User: The target is an ankyrin repeat domain-containing protein from Actinomycetes, possibly one domain of it.

Target sequence: MSDDDLRKLRAQAADGDQDAVDQLVELAGERGDFDELRRLADEGSSDAVDVLVELAGERGDKDELRRLAEAGSSDAADVLAELEDSE

Starting nanobody, numbered sequentially along the chain: QVQLVETGGGLVQAGGSLRLSCATSGFTSNLFIAGWYRQAPGKERELVASINNAGTTNYADSVKGRFTISRDNAKNTISLEMNSLKPDDTAVYYCNIERYTGDDSDNWGQGTQVTVSS

Predicted structure:
Amino acid sequence: MSDDDLRKLRAQAADGDQDAVDQLVELAGERGDFDELRRLADEGSSDAVDVLVELAGERGDKDELRRLAEAGSSDAADVLAELEDSE
Amino acid sequence: QVQLVETGGGLVQAGGSLRLSCATSGFTSNLFIAGWYRQAPGKERELVASINNAGTTNYADSVKGRFTISRDNAKNTISLEMNSLKPDDTAVYYCNIERYTGDDSDNWGQGTQVTVSS
């Protein structure tokens, strides 16, 4: 995807286009782009939070999971507890 | 842009009660920690109480059992109910939020003055 195509997609997402938001989350998830996923989560995307939890769990990234859990993600708290129990 | 407005302060006698309210705006996500802080003259700002999106709370030892933090995401408000107030509780009270990413935690309003007379 070109930089221009990505810029257009972000503009569509900023206008409330849910398909554009979904595409951004999918792209960020495929690329492991935590910065983009964090921005999308902070902008209200629950799908971005779901992907963040999944990626952090796969990588064993307890610090990311702890931050999400401290802010109130119950899924992150569950995954963190699973990781800590399996040690 | 994130905006935080504190209200509900005032002058109250020791042993009295007050309820502070914090109106939040500009947030598109509820995934944040909300907190009430206070600063007395010549002292550093200190955390009084916090609450996250799951409703998990934390309190400073000096206020445990006397203060209650709550949040209403539908009304975009964070409240602090203060009971059994003491002169040592006299301070300017501020609300603040910390997004999961850590952004915007340095945005402070003017706060609301609480004065507890003996």
């Amino acid at each position: 995807m070109s930089d221009d195509d990505l810029r257009k997609l972000r503009a569509q997402a900023a206008d409330g286009d849910q398909d554009a938001v979904d595409q951004l989350v999918e792209l960020a998830g495929e690329r492991g782009d935590f910065d983009e996923l964090r921005r999308l989560a902070d902008e209200g995307s629950s799908d971005a939070v779901d992907v963040l939890v999944e990626l952090a769990g796969e990588r064993g990234d307890k610090d990311e999971l702890r931050r999400l859990a401290e802010a109130g993600s119950s899924d992150a708290a569950d995954v963190l507890a699973e990781l800590e129990d399996s040690e | 842009q994130v905006q935080l407005v504190e209200t509900g302060g005032g002058l109250v006698q020791a042993g009295g009660s007050l309820r502070l309210s914090c109106a939040t705006s500009g947030f598109t996500s509820n995934l944040f920690i909300a907190g009430w802080y206070r600063q007395a003259p010549g002292k550093e700002r200190e955390l009084v109480a916090s609450i996250n999106n799951a409703g998990t709370t934390n309190y400073a030892d000096s206020v445990k059992g006397r203060f209650t933090i709550s949040r209403d995401n539908a009304k975009n408000t964070i409240s602090l109910e203060m009971n059994s107030l003491k002169p040592d509780d006299t301070a300017v009270y501020y609300c603040n939020i910390e997004r999961y990413t850590g952004d915007d935690s340095d945005n402070w309003g003017q706060g609301t003055q609480v004065t507890v007379s003996s």

Model: All structures and binding changes here are computed predictions, not measurements.

User: Does the A54T variant hold the target as well as the starting nanobody?

Model: No, it is predicted to hold less well. Binder Ala54, in CDR2, rests against target loop residue Gly72. The variant has no reliable pose, so crowding by the branched threonine is only an inference. The starting design remains the incumbent.

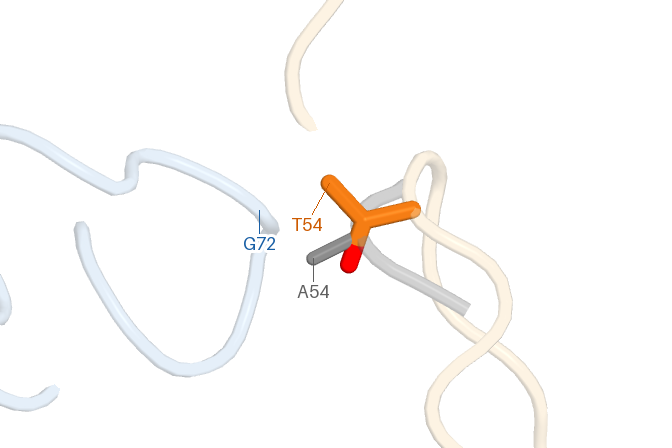
A54T beside target Gly72, with the old side chain gray, the new one orange and the target blue. Throughout, dashed lines are the polar contacts of just the one model drawn; some don't hold up in repeat predictions, and the text doesn't count them.

User: How would L31P change the interaction?

Model: It would be expected to weaken it. Binder Leu31, in CDR1, lies against target Ala71 and Gly72. Proline may shorten that reach or distort the loop, though its placement is uncertain.

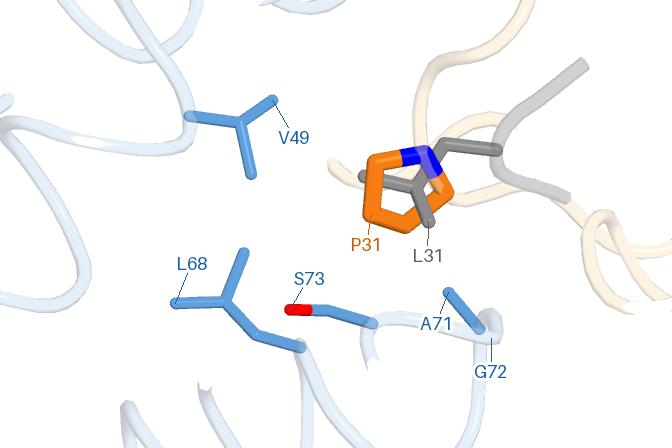
L31P near target Ala71 and Gly72.

User: Could S29T/F32I/Y100D cost the binder some grip?

Model: Yes, the predicted grip loosens greatly. Binder Ser29 touches target Asp42, and binder Phe32 grazes target Ala71. CDR3's Tyr100 meets target Arg38, Arg67 and Leu68 and hydrogen-bonds to Glu64. Aspartate could sacrifice that packing and repel Glu64, but no dependable pose emerges, and no mutation is isolated.

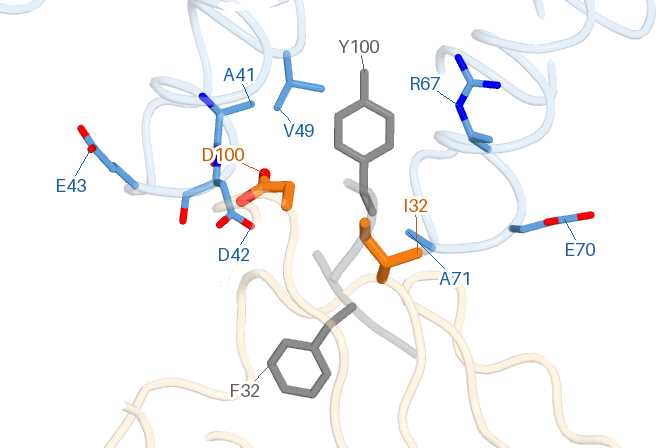
Y100D and F32I overlaid on the incumbent's pose, near target Arg67 and Ala71.

User: Does L31F/N52V hold on as well as the incumbent?

Model: No, its modelled hold is weaker and its pose unresolved. Binder Asn52 hydrogen-bonds to the target's Glu70 backbone, which valine's side chain cannot do. Phenylalanine may also fit poorly against target Ala71 and Gly72.

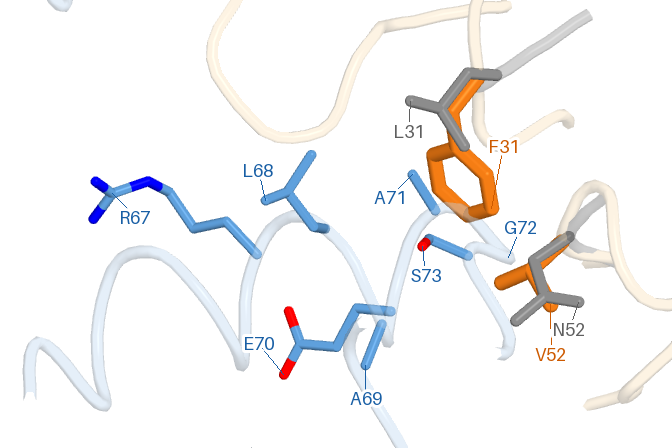
L31F/N52V overlaid on the incumbent's pose, near target Glu70, Ala71 and Gly72.

User: What would N52L/N53L/Y100D do to the interaction?

Model: It would weaken it sharply, by prediction. Binder Asn53 bonds backbone to backbone with target Ala71, which leucine could in principle preserve. Losing the binder's Asn52 amide and Tyr100 ring may matter more, but the new contacts are unknown.

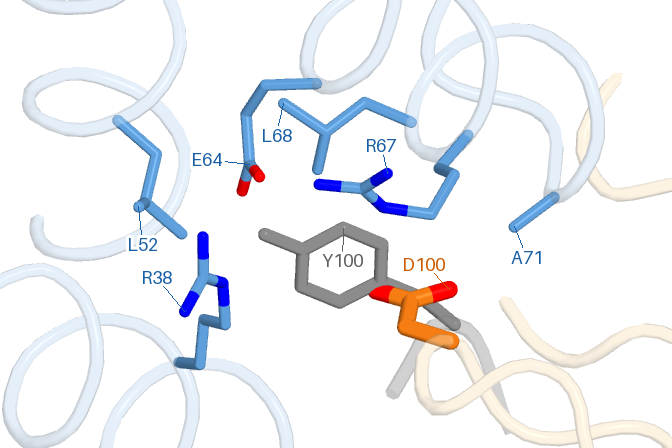
Y100D overlaid on the incumbent's pose, near target Arg38, Glu64 and Leu68.

User: Could L31I/N53D/A54L loosen the grip?

Model: Yes, the computed grip loosens. All three original binder residues touch target Gly72. Glycine lets neighbours approach the backbone closely, so new shapes may fit badly, although no trustworthy pose confirms this.

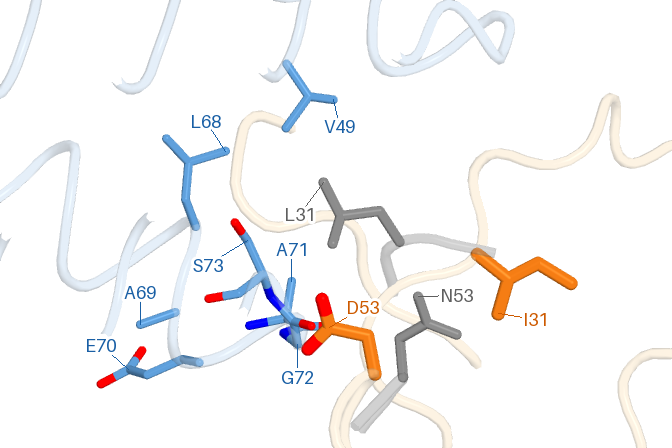
L31I and N53D overlaid on the incumbent's pose, around target Ala71 and Gly72.

User: Does L31I alone preserve the hold?

Model: No, predicted binding falls. Isoleucine branches closer to the backbone than leucine, suggesting that shape matters beside target Ala71 and Gly72, beyond hydrophobicity. Its own contacts remain unsettled.

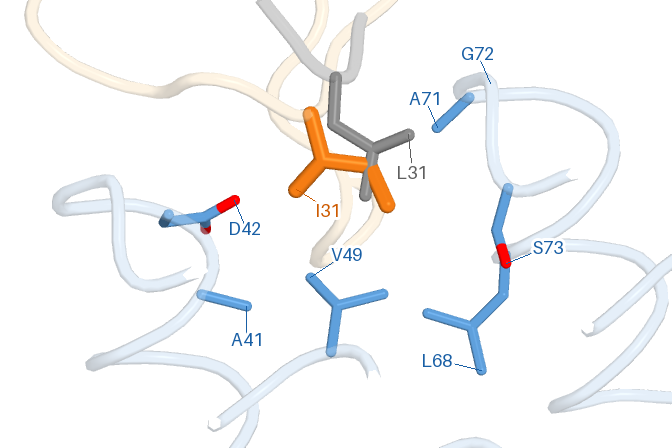
L31I near target Val49, Ala71 and Gly72.

User: How would S29R affect the interaction?

Model: It is predicted to weaken it. Binder Ser29 sits against target Asp42, so a positive charge looks attractive. Arginine may simply be too large, but it cannot be placed reliably.

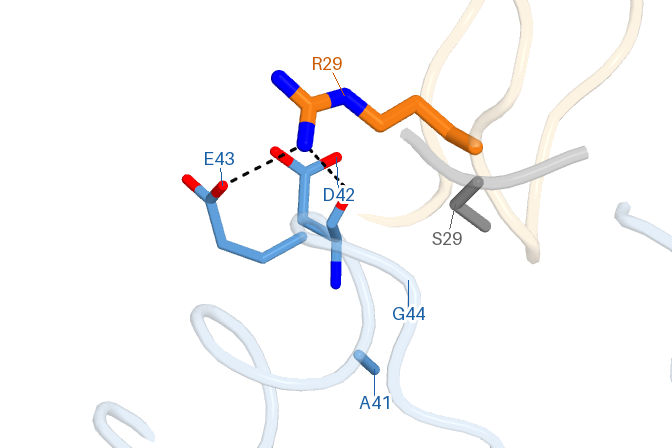
S29R beside target Asp42 and Glu43.

User: Could L31Y/A54G/D103G cost some grip?

Model: Yes, the modelled grip slackens, with no clear pose. Removing binder Asp103 should relieve repulsion from target Asp42. Any benefit may be outweighed by altered packing around target Gly72, or by the glycines' flexibility.

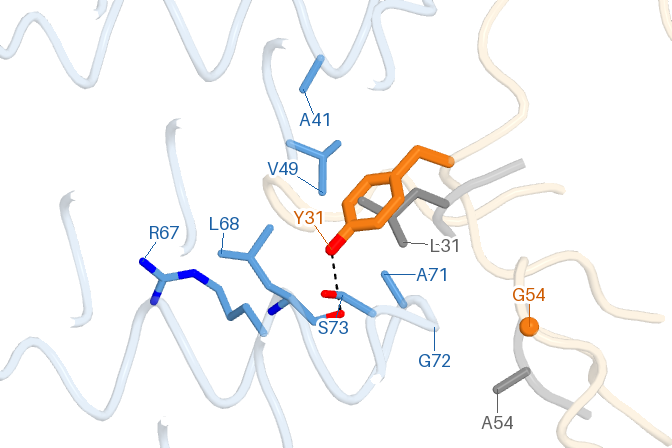
L31Y and A54G near target Ala71 and Gly72.

User: Does S29M hold on as well as the incumbent?

Model: No, it is expected to hold less well. Its contacts are uncertain, but methionine and arginine together suggest that long side chains suit this spot beside target Asp42 poorly.

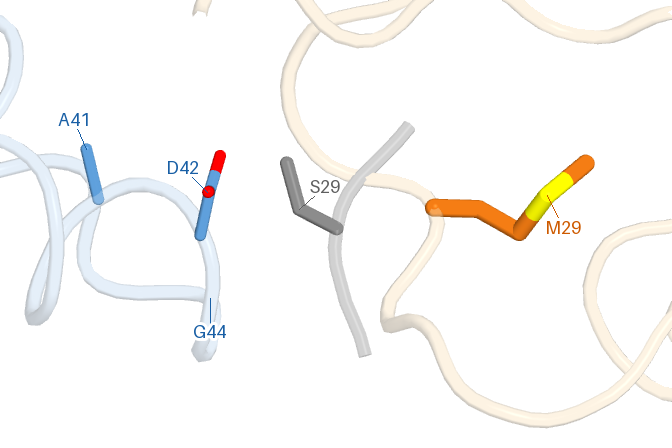
S29M near target Ala41, Asp42 and Gly44.

User: How would R99I/Y100F change things?

Model: It would weaken the predicted interaction. The binder gives up the groups behind Arg99's salt bridge to target Asp42 and Tyr100's hydrogen bond to target Glu64. No firm pose emerges, and the two effects cannot be separated.

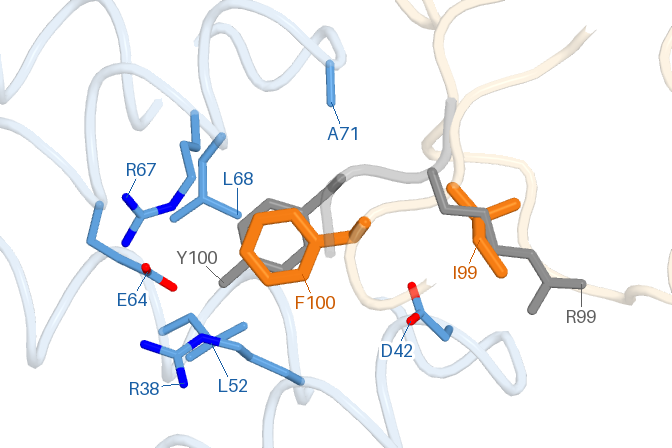
R99I/Y100F near target Asp42, Glu64 and Leu68.

User: Could I33N/R99K reduce the grip?

Model: Yes, the computed grip weakens, so the starting design stays. Binder Ile33 leans on target Glu70, and polar asparagine may replace it poorly. Lysine keeps arginine's charge but perhaps not its geometry against target Asp42. Neither idea has a reliable pose behind it.

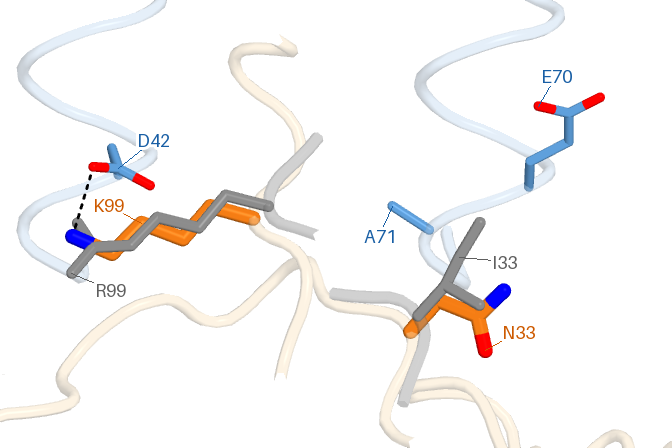
I33N/R99K near target Asp42, Glu70 and Ala71.

User: Does T28K still hold the target as well?

Model: Yes, and the prediction is that it holds better. Binder Thr28 touches target Glu43 and hydrogen-bonds to the backbone there and at Asp42. Lysine keeps the packing and trades those bonds for a salt bridge with Glu43, plausibly suiting this acidic helix end. T28K becomes the incumbent.

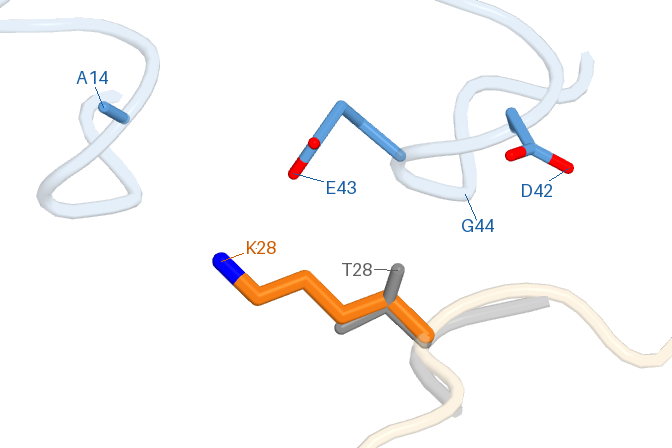
T28K beside target Asp42 and Glu43.

User: How would adding F32Y/I33V/Y100F change the interaction?

Model: It would be expected to strengthen it. Binder Tyr32 grazes target Ala71 as phenylalanine does, while binder Val33 touches target Glu70 more lightly than isoleucine. Binder Phe100 loses the bond to target Glu64, keeps Arg67 and Leu68, and adds Arg38, Ala41 and Leu52. Binder Thr101 also gains a hydrogen bond to target Asp42.

A ring without a hydroxyl may settle better between the helices. Yet Y100F also appears in the losing R99I/Y100F, so context matters and it cannot take sole credit. All three mutations carry forward.

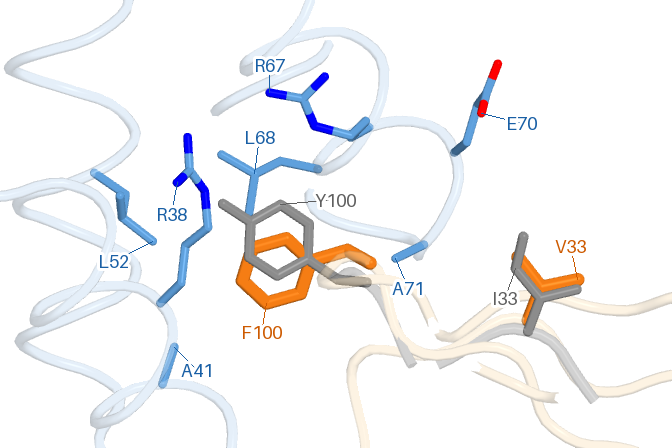
Y100F and I33V among target Arg38, Ala41, Leu52, Leu68 and Glu70.

User: Could N52F/F100Y/T101K cost this incumbent some grip?

Model: Yes, the predicted grip loosens greatly, and the incumbent stays. The binder loses the Asn52 and Thr101 side chains, at positions that hydrogen-bond to target Glu70 and Asp42. A hydroxyl returns to the packed ring, and lysine may repel target Arg38. Without a credible pose, these remain possible causes.

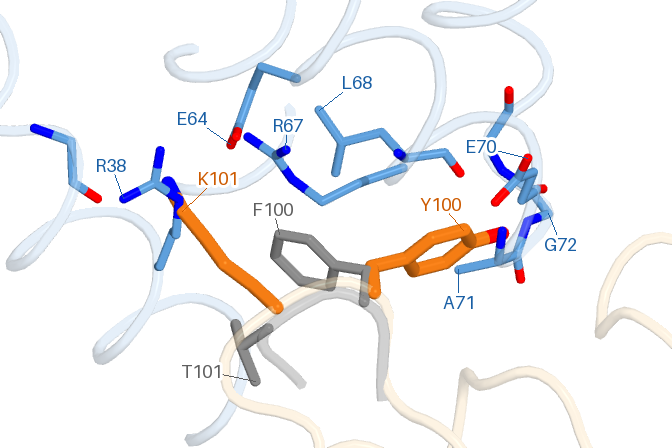
F100Y and T101K overlaid on the incumbent's pose, near target Arg38, Glu64 and Leu68.

User: Does V33T keep the hold?

Model: No, its modelled hold is far weaker, so valine stays. Binder Val33 only brushes target Glu70 and Ala71. Threonine adds a hydrogen bond to the Glu70 backbone, but binder Thr101 loses its bond to target Asp42. That exchange hardly explains so large a drop, though the cost of stripping water from a hydroxyl may contribute.

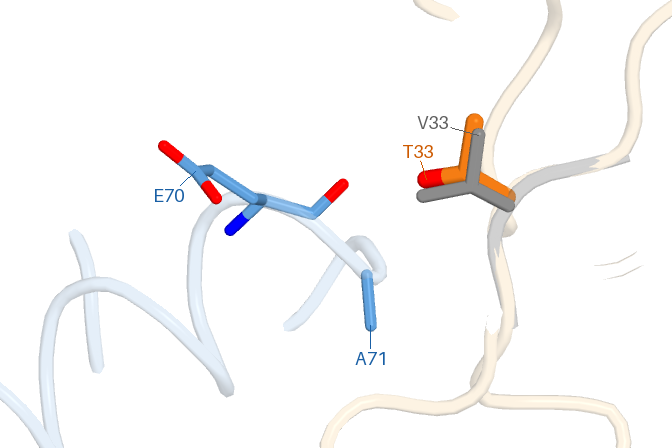
V33T beside target Glu70 and Ala71.

User: How would N53Y/E98R change the interaction?

Model: It is predicted to strengthen it. Binder Tyr53 retains asparagine's backbone bond to target Ala71 and adds packing against Ala71 and Gly72. Binder position 98 makes no lasting contact before or after, though arginine may complement the target's overall negative charge. Neither mutation is isolated.

CDR1 contacts shift too. Binder Ser29 trades packing on target Asp42 for a bond to its backbone, binder Leu31 leaves target Val49 and Ala71 for Gly44, and binder Val33 settles against target Ala71. Both mutations are kept.

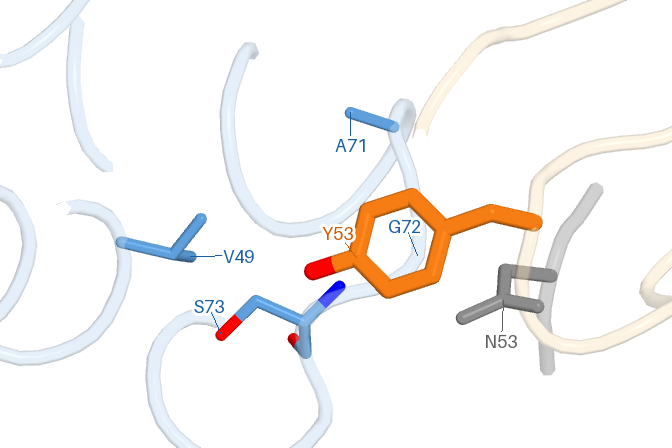
N53Y near target Ala71, Gly72 and Ser73.

User: Which design comes out best?

Model: The one carrying T28K/F32Y/I33V/N53Y/E98R/Y100F. Its predicted binding is far better than the starting design's, with moderate confidence in the modelled interface.

Final sequence: QVQLVETGGGLVQAGGSLRLSCATSGFKSNLYVAGWYRQAPGKERELVASINYAGTTNYADSVKGRFTISRDNAKNTISLEMNSLKPDDTAVYYCNIRRFTGDDSDNWGQGTQVTVSS

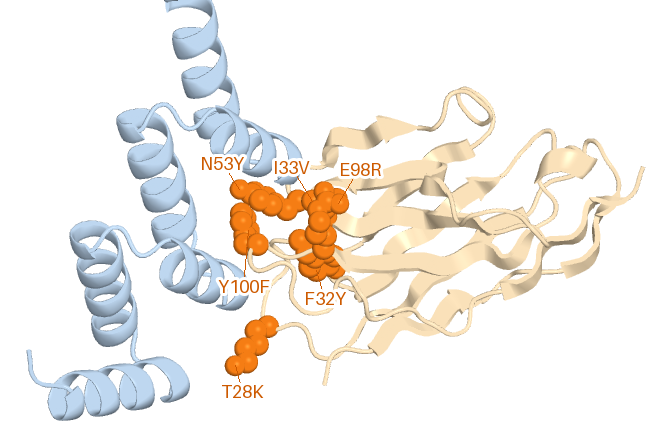
The final complex, with the target pale blue, the binder pale orange and the mutated side chains as orange spheres.

User: What does this target want from a binder?

Model: The predictions favor an aromatic anchor at binder position 100, where phenylalanine finally rests against target Arg38, Ala41, Val49, Leu68 and Ala71. Beside it, binder Arg99 and Thr101 engage target Asp42. In CDR1, they favor a small Ser29 and a positive Lys28 near target Glu43, although the final model retains only packing, not salt bridges, for binder Lys28 and Arg99.

Along target Glu70 to Gly72, they favor the binder's hydrogen-bonding Asn52, small Ala54 and nonpolar Val33, plus Tyr53, whose support comes only together with Arg98. Binder Leu31 is worth keeping, since every variant replacing it fares worse.

They disfavor long side chains at binder position 29, polar ones at 33 and threonine at 54, along with combinations that put aspartate at 100 or replace Asn52 or Arg99.